An arginine on an exposed loop is the most distinctive residue of this site on HUU18_09860, a UPF0235 protein from Phycisphaerae. Around it lie further basic side chains and proline-containing loops.

Target sequence: MGDKSGESRGDTRPGGCRIALRVVPGSRRDSIVGWLGERLKVKIAAPPQDGRANQGVIRLLARALGVSEKSVTIINGEHMPEKVVEIAGVDPAWARQRLEGEMSRG

Starting 86-residue minibinder: SVEVQIEVIEGLIELAKSGKYTPKERAIFAYLFRLAGNNKKLLYYITTVNDWLASVAEDGEEPTEKMIKNHVDWLEEKLAEARALQ

The two are predicted to dock like this:
Amino acid sequence: MGDKSGESRGDTRPGGCRIALRVVPGSRRDSIVGWLGERLKVKIAAPPQDGRANQGVIRLLARALGVSEKSVTIINGEHMPEKVVEIAGVDPAWARQRLEGEMSRG
Amino acid sequence: SVEVQIEVIEGLIELAKSGKYTPKERAIFAYLFRLAGNNKKLLYYITTVNDWLASVAEDGEEPTEKMIKNHVDWLEEKLAEARALQ
Repeated sequence: MGDKSGESRGDTRPGGCRIALRVVPGSRRDSIVGWLGERLKVKIAAPPQDGRANQGVIRLLARALGVSEKSVTIINGEHMPEKVVEIAGVDPAWARQRLEGEMSRG
Repeated sequence: SVEVQIEVIEGLIELAKSGKYTPKERAIFAYLFRLAGNNKKLLYYITTVNDWLASVAEDGEEPTEKMIKNHVDWLEEKLAEARALQ
């Protein structure tokens, strides 16, 4: 193949990537902490009120994956610490590896 | 019951104001979890405050006045909602 595979990020249309989260709002700074079982634990600086923590989750994941915030949707758990997000247009294995590379060891 | 909701939320306000996560506060959280039972709304409130204080303590820090105010303001809104049901 002249273009190596056609699996560049811009040419791939995998299905949505779903990531289960455990969210701690009201933290000092945004960070991806690590895995808590099958959930990715994240700390969010935004307070718990009025969906502000949810906006913080969206921004954190979009920045970590290099995607638009519009690509990141909370599909379950809007009012719970355990949430599920869907990220459009990314390969799940790639996304997991990228998020693991963004983890802060604390 | 509404009385249980009020008791749990008032306890959480005092925990948030304390900013502490010593064995004393952890015991109070355990009591509030038992009081909430299977009430998912109350479990969410307790988990949010507990995880916040635990996270700050894990970092070897104390919560800022802004962090405390944000959590207390949120809980005061929930307390007002519960009292409106009486």

Every structure and effect described here is computed, and none rests on a binding measurement. The binder engages the target through helices 3 and 4 and the loop between them. Each variant is made from, and compared with, the best design so far, called the incumbent.

## Variant 1

Consider tyrosine 44 to histidine with aspartate 51 to lysine, which are predicted to worsen binding greatly. In the incumbent's helix 3, Tyr44 lies against target His79, Met80 and Pro81, while Asp51 forms a salt bridge with target Arg22. The variant has no reliable pose. Lysine may repel Arg22, but the edits cannot be separated.

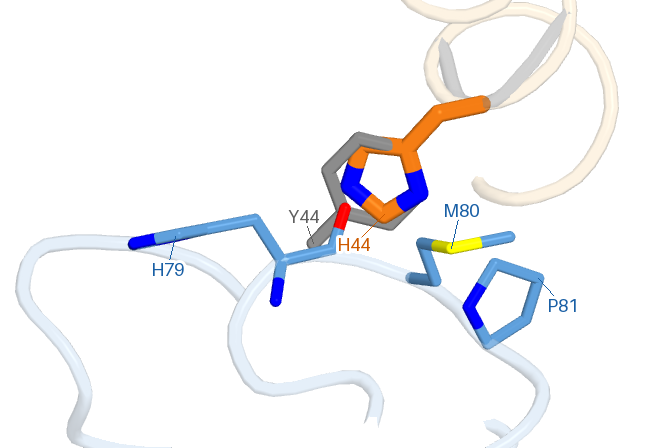
Tyrosine 44 to histidine near target His79, Met80 and Pro81, with the variant overlaid on the earlier pose (old side chain gray, new orange, target blue). Dashes in these pictures mark polar contacts in a single prediction; the text goes by what most predictions agree on, which may be fewer bonds.

## Variant 2

With tyrosine 44 to phenylalanine and aspartate 73 to leucine, the modelled interaction is undermined. The edits remove Tyr44's hydroxyl and a helix 4 charge that only grazes target Gln49. The variant's placement is uncertain, leaving the cause unresolved.

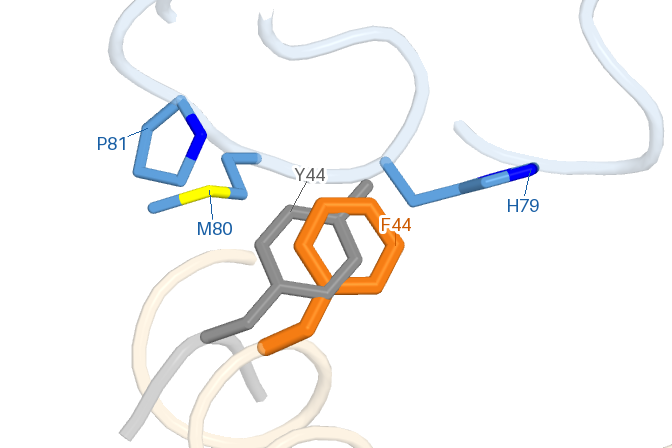
Tyrosine 44 to phenylalanine near target His79, Met80 and Pro81.

## Variant 3

Consider glutamate 61 to glutamine and histidine 71 to asparagine. Predicted affinity is lowered. The incumbent's loop residue Glu61 pairs with target Arg28, and His71 in helix 4 rests on target Gly26 and Pro48. Losing either the charge or the ring could matter, but no dependable pose emerges.

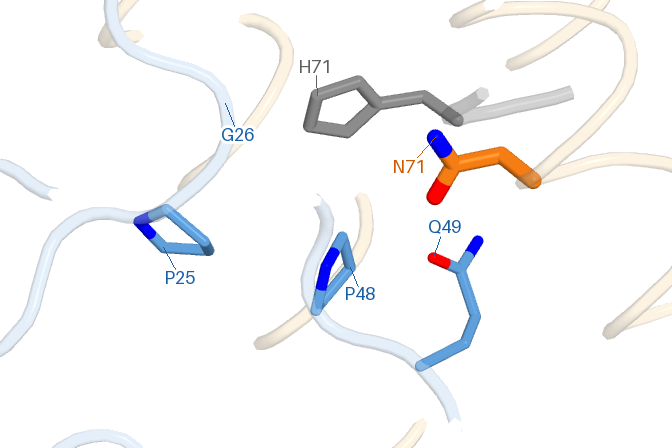
Histidine 71 to asparagine near target Pro25, Gly26, Pro48 and Gln49.

## Variant 4

Valine 56 to glutamate is a large predicted improvement. Val56 in helix 3 has no steady target contact, whereas Glu56 forms a salt bridge with target Arg28. Hydrogen bonds also appear from the binder's Glu62 backbone to Arg28 and from its Glu77 to target Gln49. The added acid probably helps anchor the arginine's loop. This variant becomes the incumbent.

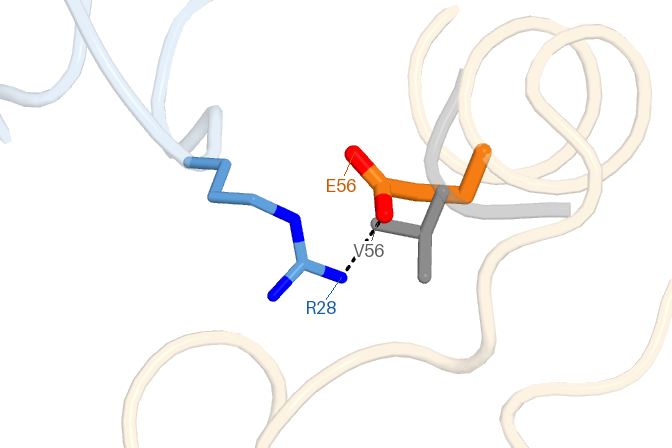
Valine 56 to glutamate beside target Arg28.

## Variant 5

For serine 55 to aspartate with asparagine 70 to aspartate, predicted binding is improved. Ser55 in the incumbent's helix 3 only brushes target Val24, Lys41 and Lys43. Asp55 lies against Lys43 and forms a salt bridge with Lys41, which the binder's Glu58 gives up. Position 70 in helix 4 keeps touching target Pro47. Added negative charge plausibly suits this basic site, though neither edit is isolated. Both are carried forward in the new incumbent.

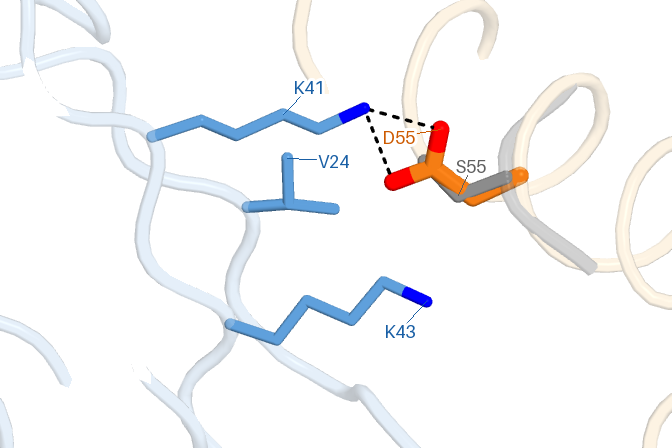
Serine 55 to aspartate near target Val24, Lys41 and Lys43.

## Variant 6

Given tyrosine 44 to glutamine, predicted binding drops. Gln44 retains target Met80 and Pro81 but loses His79, suggesting that the broad aromatic ring covers this loop better.

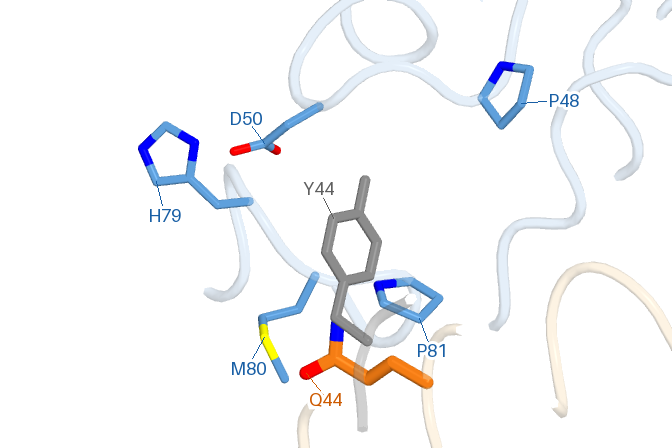
Tyrosine 44 to glutamine near target Pro48, Asp50, His79, Met80 and Pro81.

## Variant 7

Consider tyrosine 44 to arginine, which is expected to worsen binding. Arg44 also misses target His79, and the binder's Thr47 loses target Pro81. Length alone apparently cannot replace the ring.

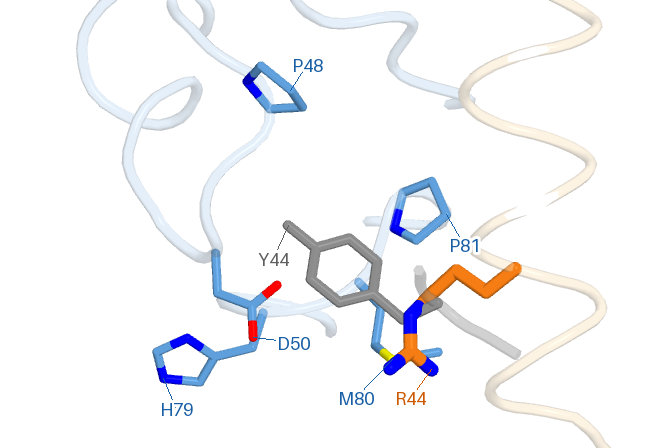
Tyrosine 44 to arginine near target Pro48, Asp50, His79, Met80 and Pro81.

## Variant 8

With tryptophan 74 to phenylalanine, the modelled interaction is essentially undisturbed. Both rings sit against target Pro48 and Gln49 from helix 4, so the smaller one seems sufficient. The incumbent keeps Trp74.

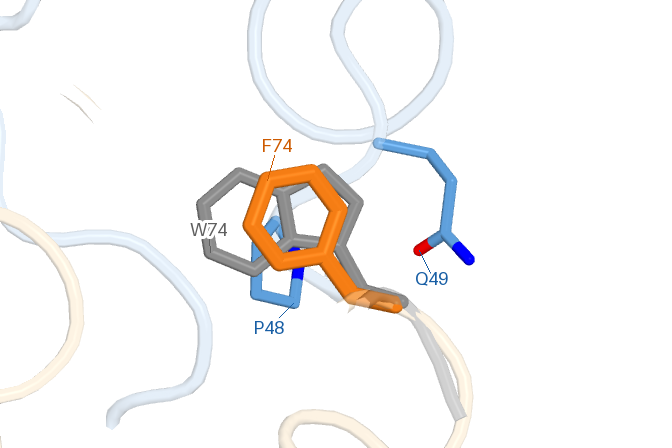
Tryptophan 74 to phenylalanine beside target Pro48 and Gln49.

## Variant 9

Consider tyrosine 44 to phenylalanine and aspartate 70 to glutamate. Predicted affinity is sharply lowered. Phe44 still meets target His79, Met80 and Pro81, and Glu70 still meets target Pro47. The contacts do not explain the loss or assign it to either edit.

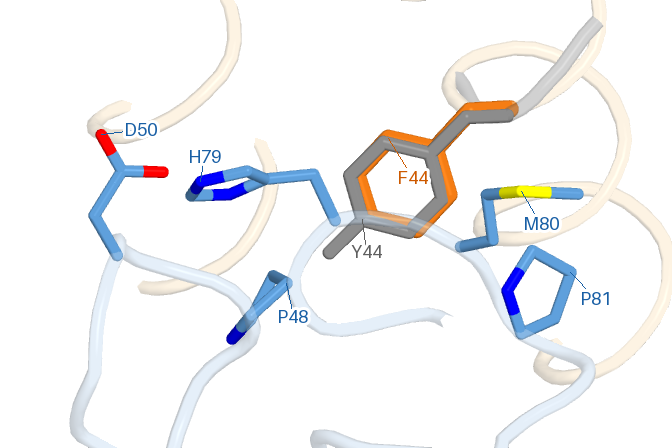
Tyrosine 44 to phenylalanine near target Pro48, Asp50, His79, Met80 and Pro81.

## Variant 10

Glutamate 61 to threonine with methionine 67 to tyrosine is a large predicted regression. In the incumbent, Glu61 forms a salt bridge with target Arg28, and Met67 in helix 4 lies along target Ser27 and Arg28. The variant cannot be placed reliably. Lost charge, added bulk or both may be responsible.

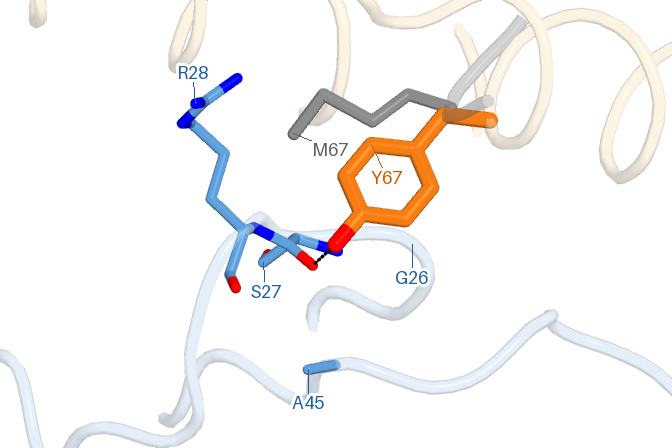
Methionine 67 to tyrosine near target Gly26, Ser27, Arg28 and Ala45.

## Variant 11

For aspartate 51 to valine, predicted binding is greatly weakened. Asp51 pairs with target Arg22 and contacts Val24 on the same strand. Val51 forfeits the salt bridge and scarcely reaches Val24, while the binder's Thr48 loses target Pro25. This single edit suggests that the acid is an important anchor.

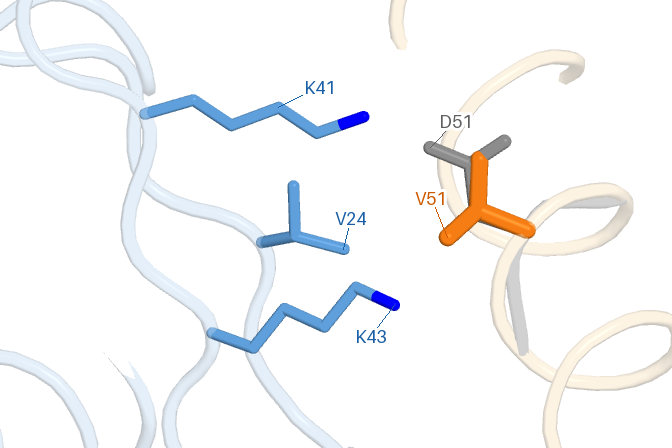
Aspartate 51 to valine near target Val24, Lys41 and Lys43, with the old binder overlaid on the new pose.

## Variant 12

Given tyrosine 44 to valine and glutamate 56 to aspartate, predicted binding drops. Val44 loses target His79, and the binder's Thr47 loses target Pro81. Asp56 makes only marginal contact with target Arg28, in place of Glu56's salt bridge. Both side chains are shorter, and either could contribute.

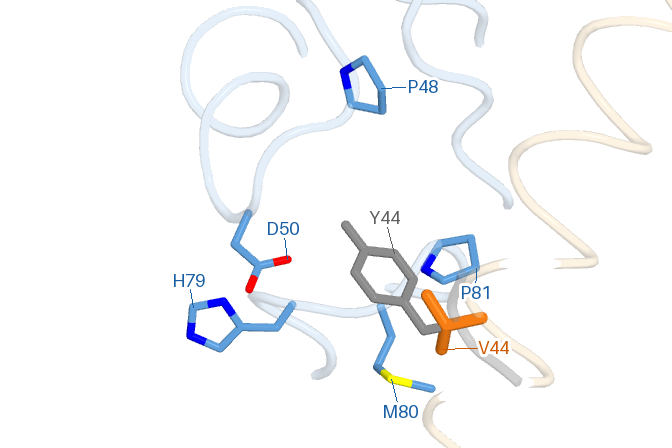
Tyrosine 44 to valine near target Pro48, Asp50, His79, Met80 and Pro81.

## Variant 13

Consider methionine 67 to leucine with aspartate 70 to methionine, which are expected to worsen binding. Leu67 keeps target Ser27 and Arg28, and Met70 keeps target Pro47. The unchanged partners offer no explanation, although the binder does lose a negative charge.

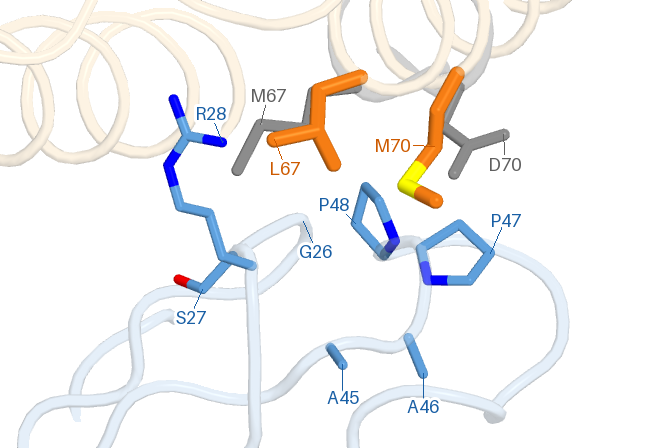
Methionine 67 to leucine and aspartate 70 to methionine near target Gly26 to Arg28 and Ala45 to Pro48.

## Variant 14

With glutamate 56 to arginine and methionine 67 to lysine, the modelled interaction is severely undermined. Arg56 loses the salt bridge to target Arg28. Lys67 leaves target Ser27 and Arg28 for Gly26 and a hydrogen bond to the Ala45 backbone.

The binder's Glu61 no longer lies against Arg28, and Glu62 loses its backbone hydrogen bond there. Asp55 switches its salt bridge from target Lys41 to Lys43, and Trp52 gains contact with target Gly26. Positive charge near Arg28 probably drives this rearrangement, with each edit's share unknown.

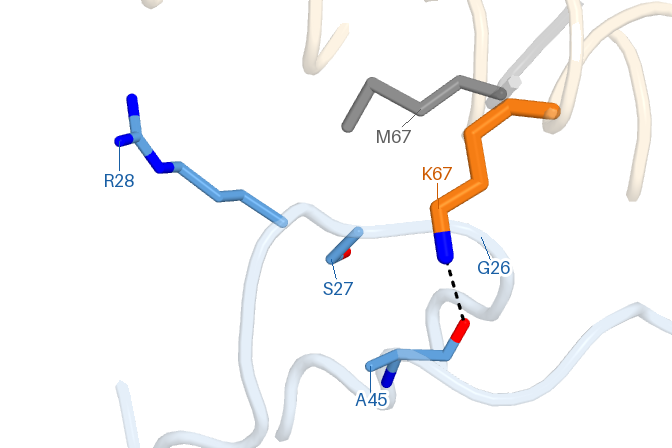
Methionine 67 to lysine near target Gly26, Ser27, Arg28 and Ala45.

## Variant 15

Consider aspartate 55 to threonine. Predicted affinity is sharply lowered. Thr55 still touches target Lys43, but a hydrogen bond replaces the salt bridge to Lys41. Further along helix 3, Tyr44 loses target His79 and Met80, and Thr47 loses Pro81. The charge may help seat the whole helix.

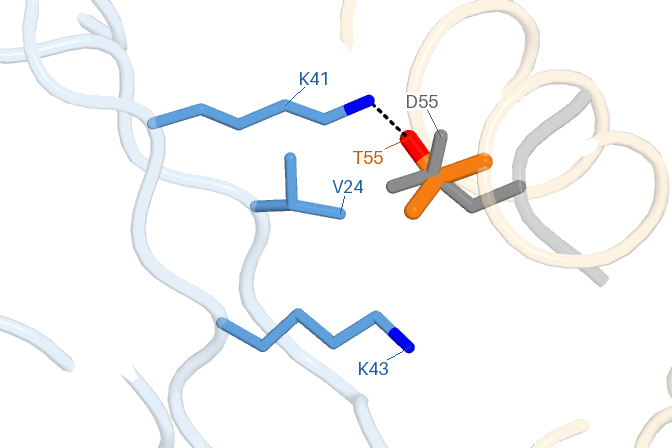
Aspartate 55 to threonine near target Val24, Lys41 and Lys43.

## Variant 16

Aspartate 55 to glutamine is a predicted regression. Gln55 also touches target Lys43 and hydrogen bonds to Lys41, but without threonine's more distant losses, which may explain the smaller penalty. Both results suggest that these lysines prefer an acid to a neutral polar group.

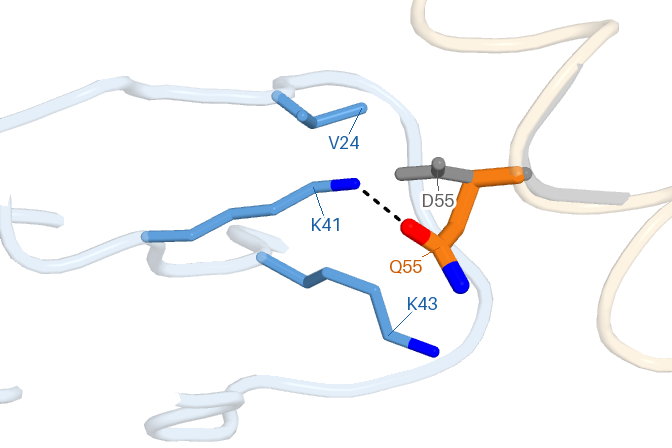
Aspartate 55 to glutamine near target Val24, Lys41 and Lys43.

## Variant 17

For glutamate 56 to aspartate, predicted binding is weakened. The salt bridge with target Arg28 survives, so its presence alone does not account for the difference. Glutamate's extra methylene may allow better geometry.

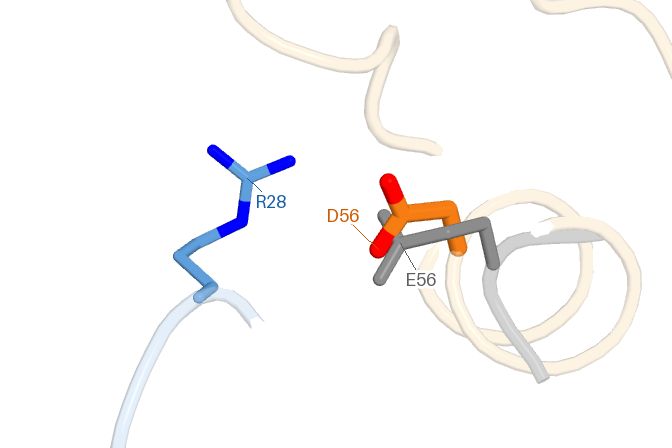
Glutamate 56 to aspartate beside target Arg28.

## What the target wants

The best design is variant 5, which carries valine 56 to glutamate, serine 55 to aspartate and asparagine 70 to aspartate. It is predicted to bind far better than the starting design, with a confidently modelled interface.

Final sequence: SVEVQIEVIEGLIELAKSGKYTPKERAIFAYLFRLAGNNKKLLYYITTVNDWLADEAEDGEEPTEKMIKDHVDWLEEKLAEARALQ

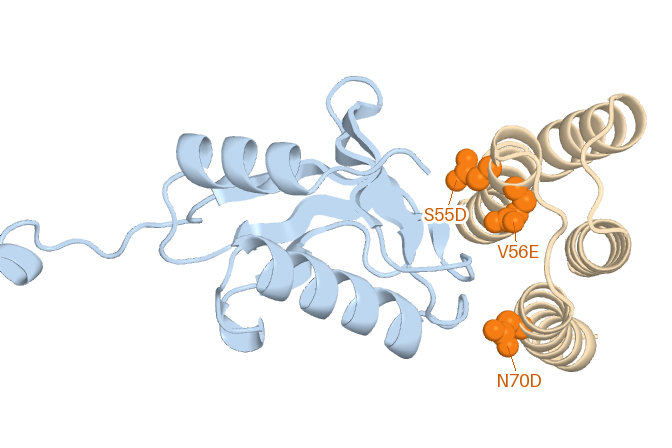
The final complex, with the target pale blue, the binder pale orange and side chains that differ from the start as orange spheres.

The predictions favor binder acids facing the target's basic residues: Asp51 at Arg22, Asp55 at Lys41 and Glu56 at Arg28. Single edits support each, and position 56 prefers glutamate to aspartate. Asp59 at target Lys43 and Glu61 at Arg28 complete this network, though neither is tested alone.

Against the target's proline-containing loops, the predictions favor binder rings: Tyr44 over His79, Met80 and Pro81, and tryptophan or phenylalanine at position 74 over Pro48 and Gln49. Met67, Asp70 and His71 are reasonable to retain, but they change only in paired edits, so their individual requirements remain uncertain.

The predictions disfavor neutralizing position 51 or 55, shortening Glu56, and replacing Tyr44 with glutamine or arginine. On the weaker evidence of paired edits, they also disfavor positive charge facing target Arg22 or Arg28.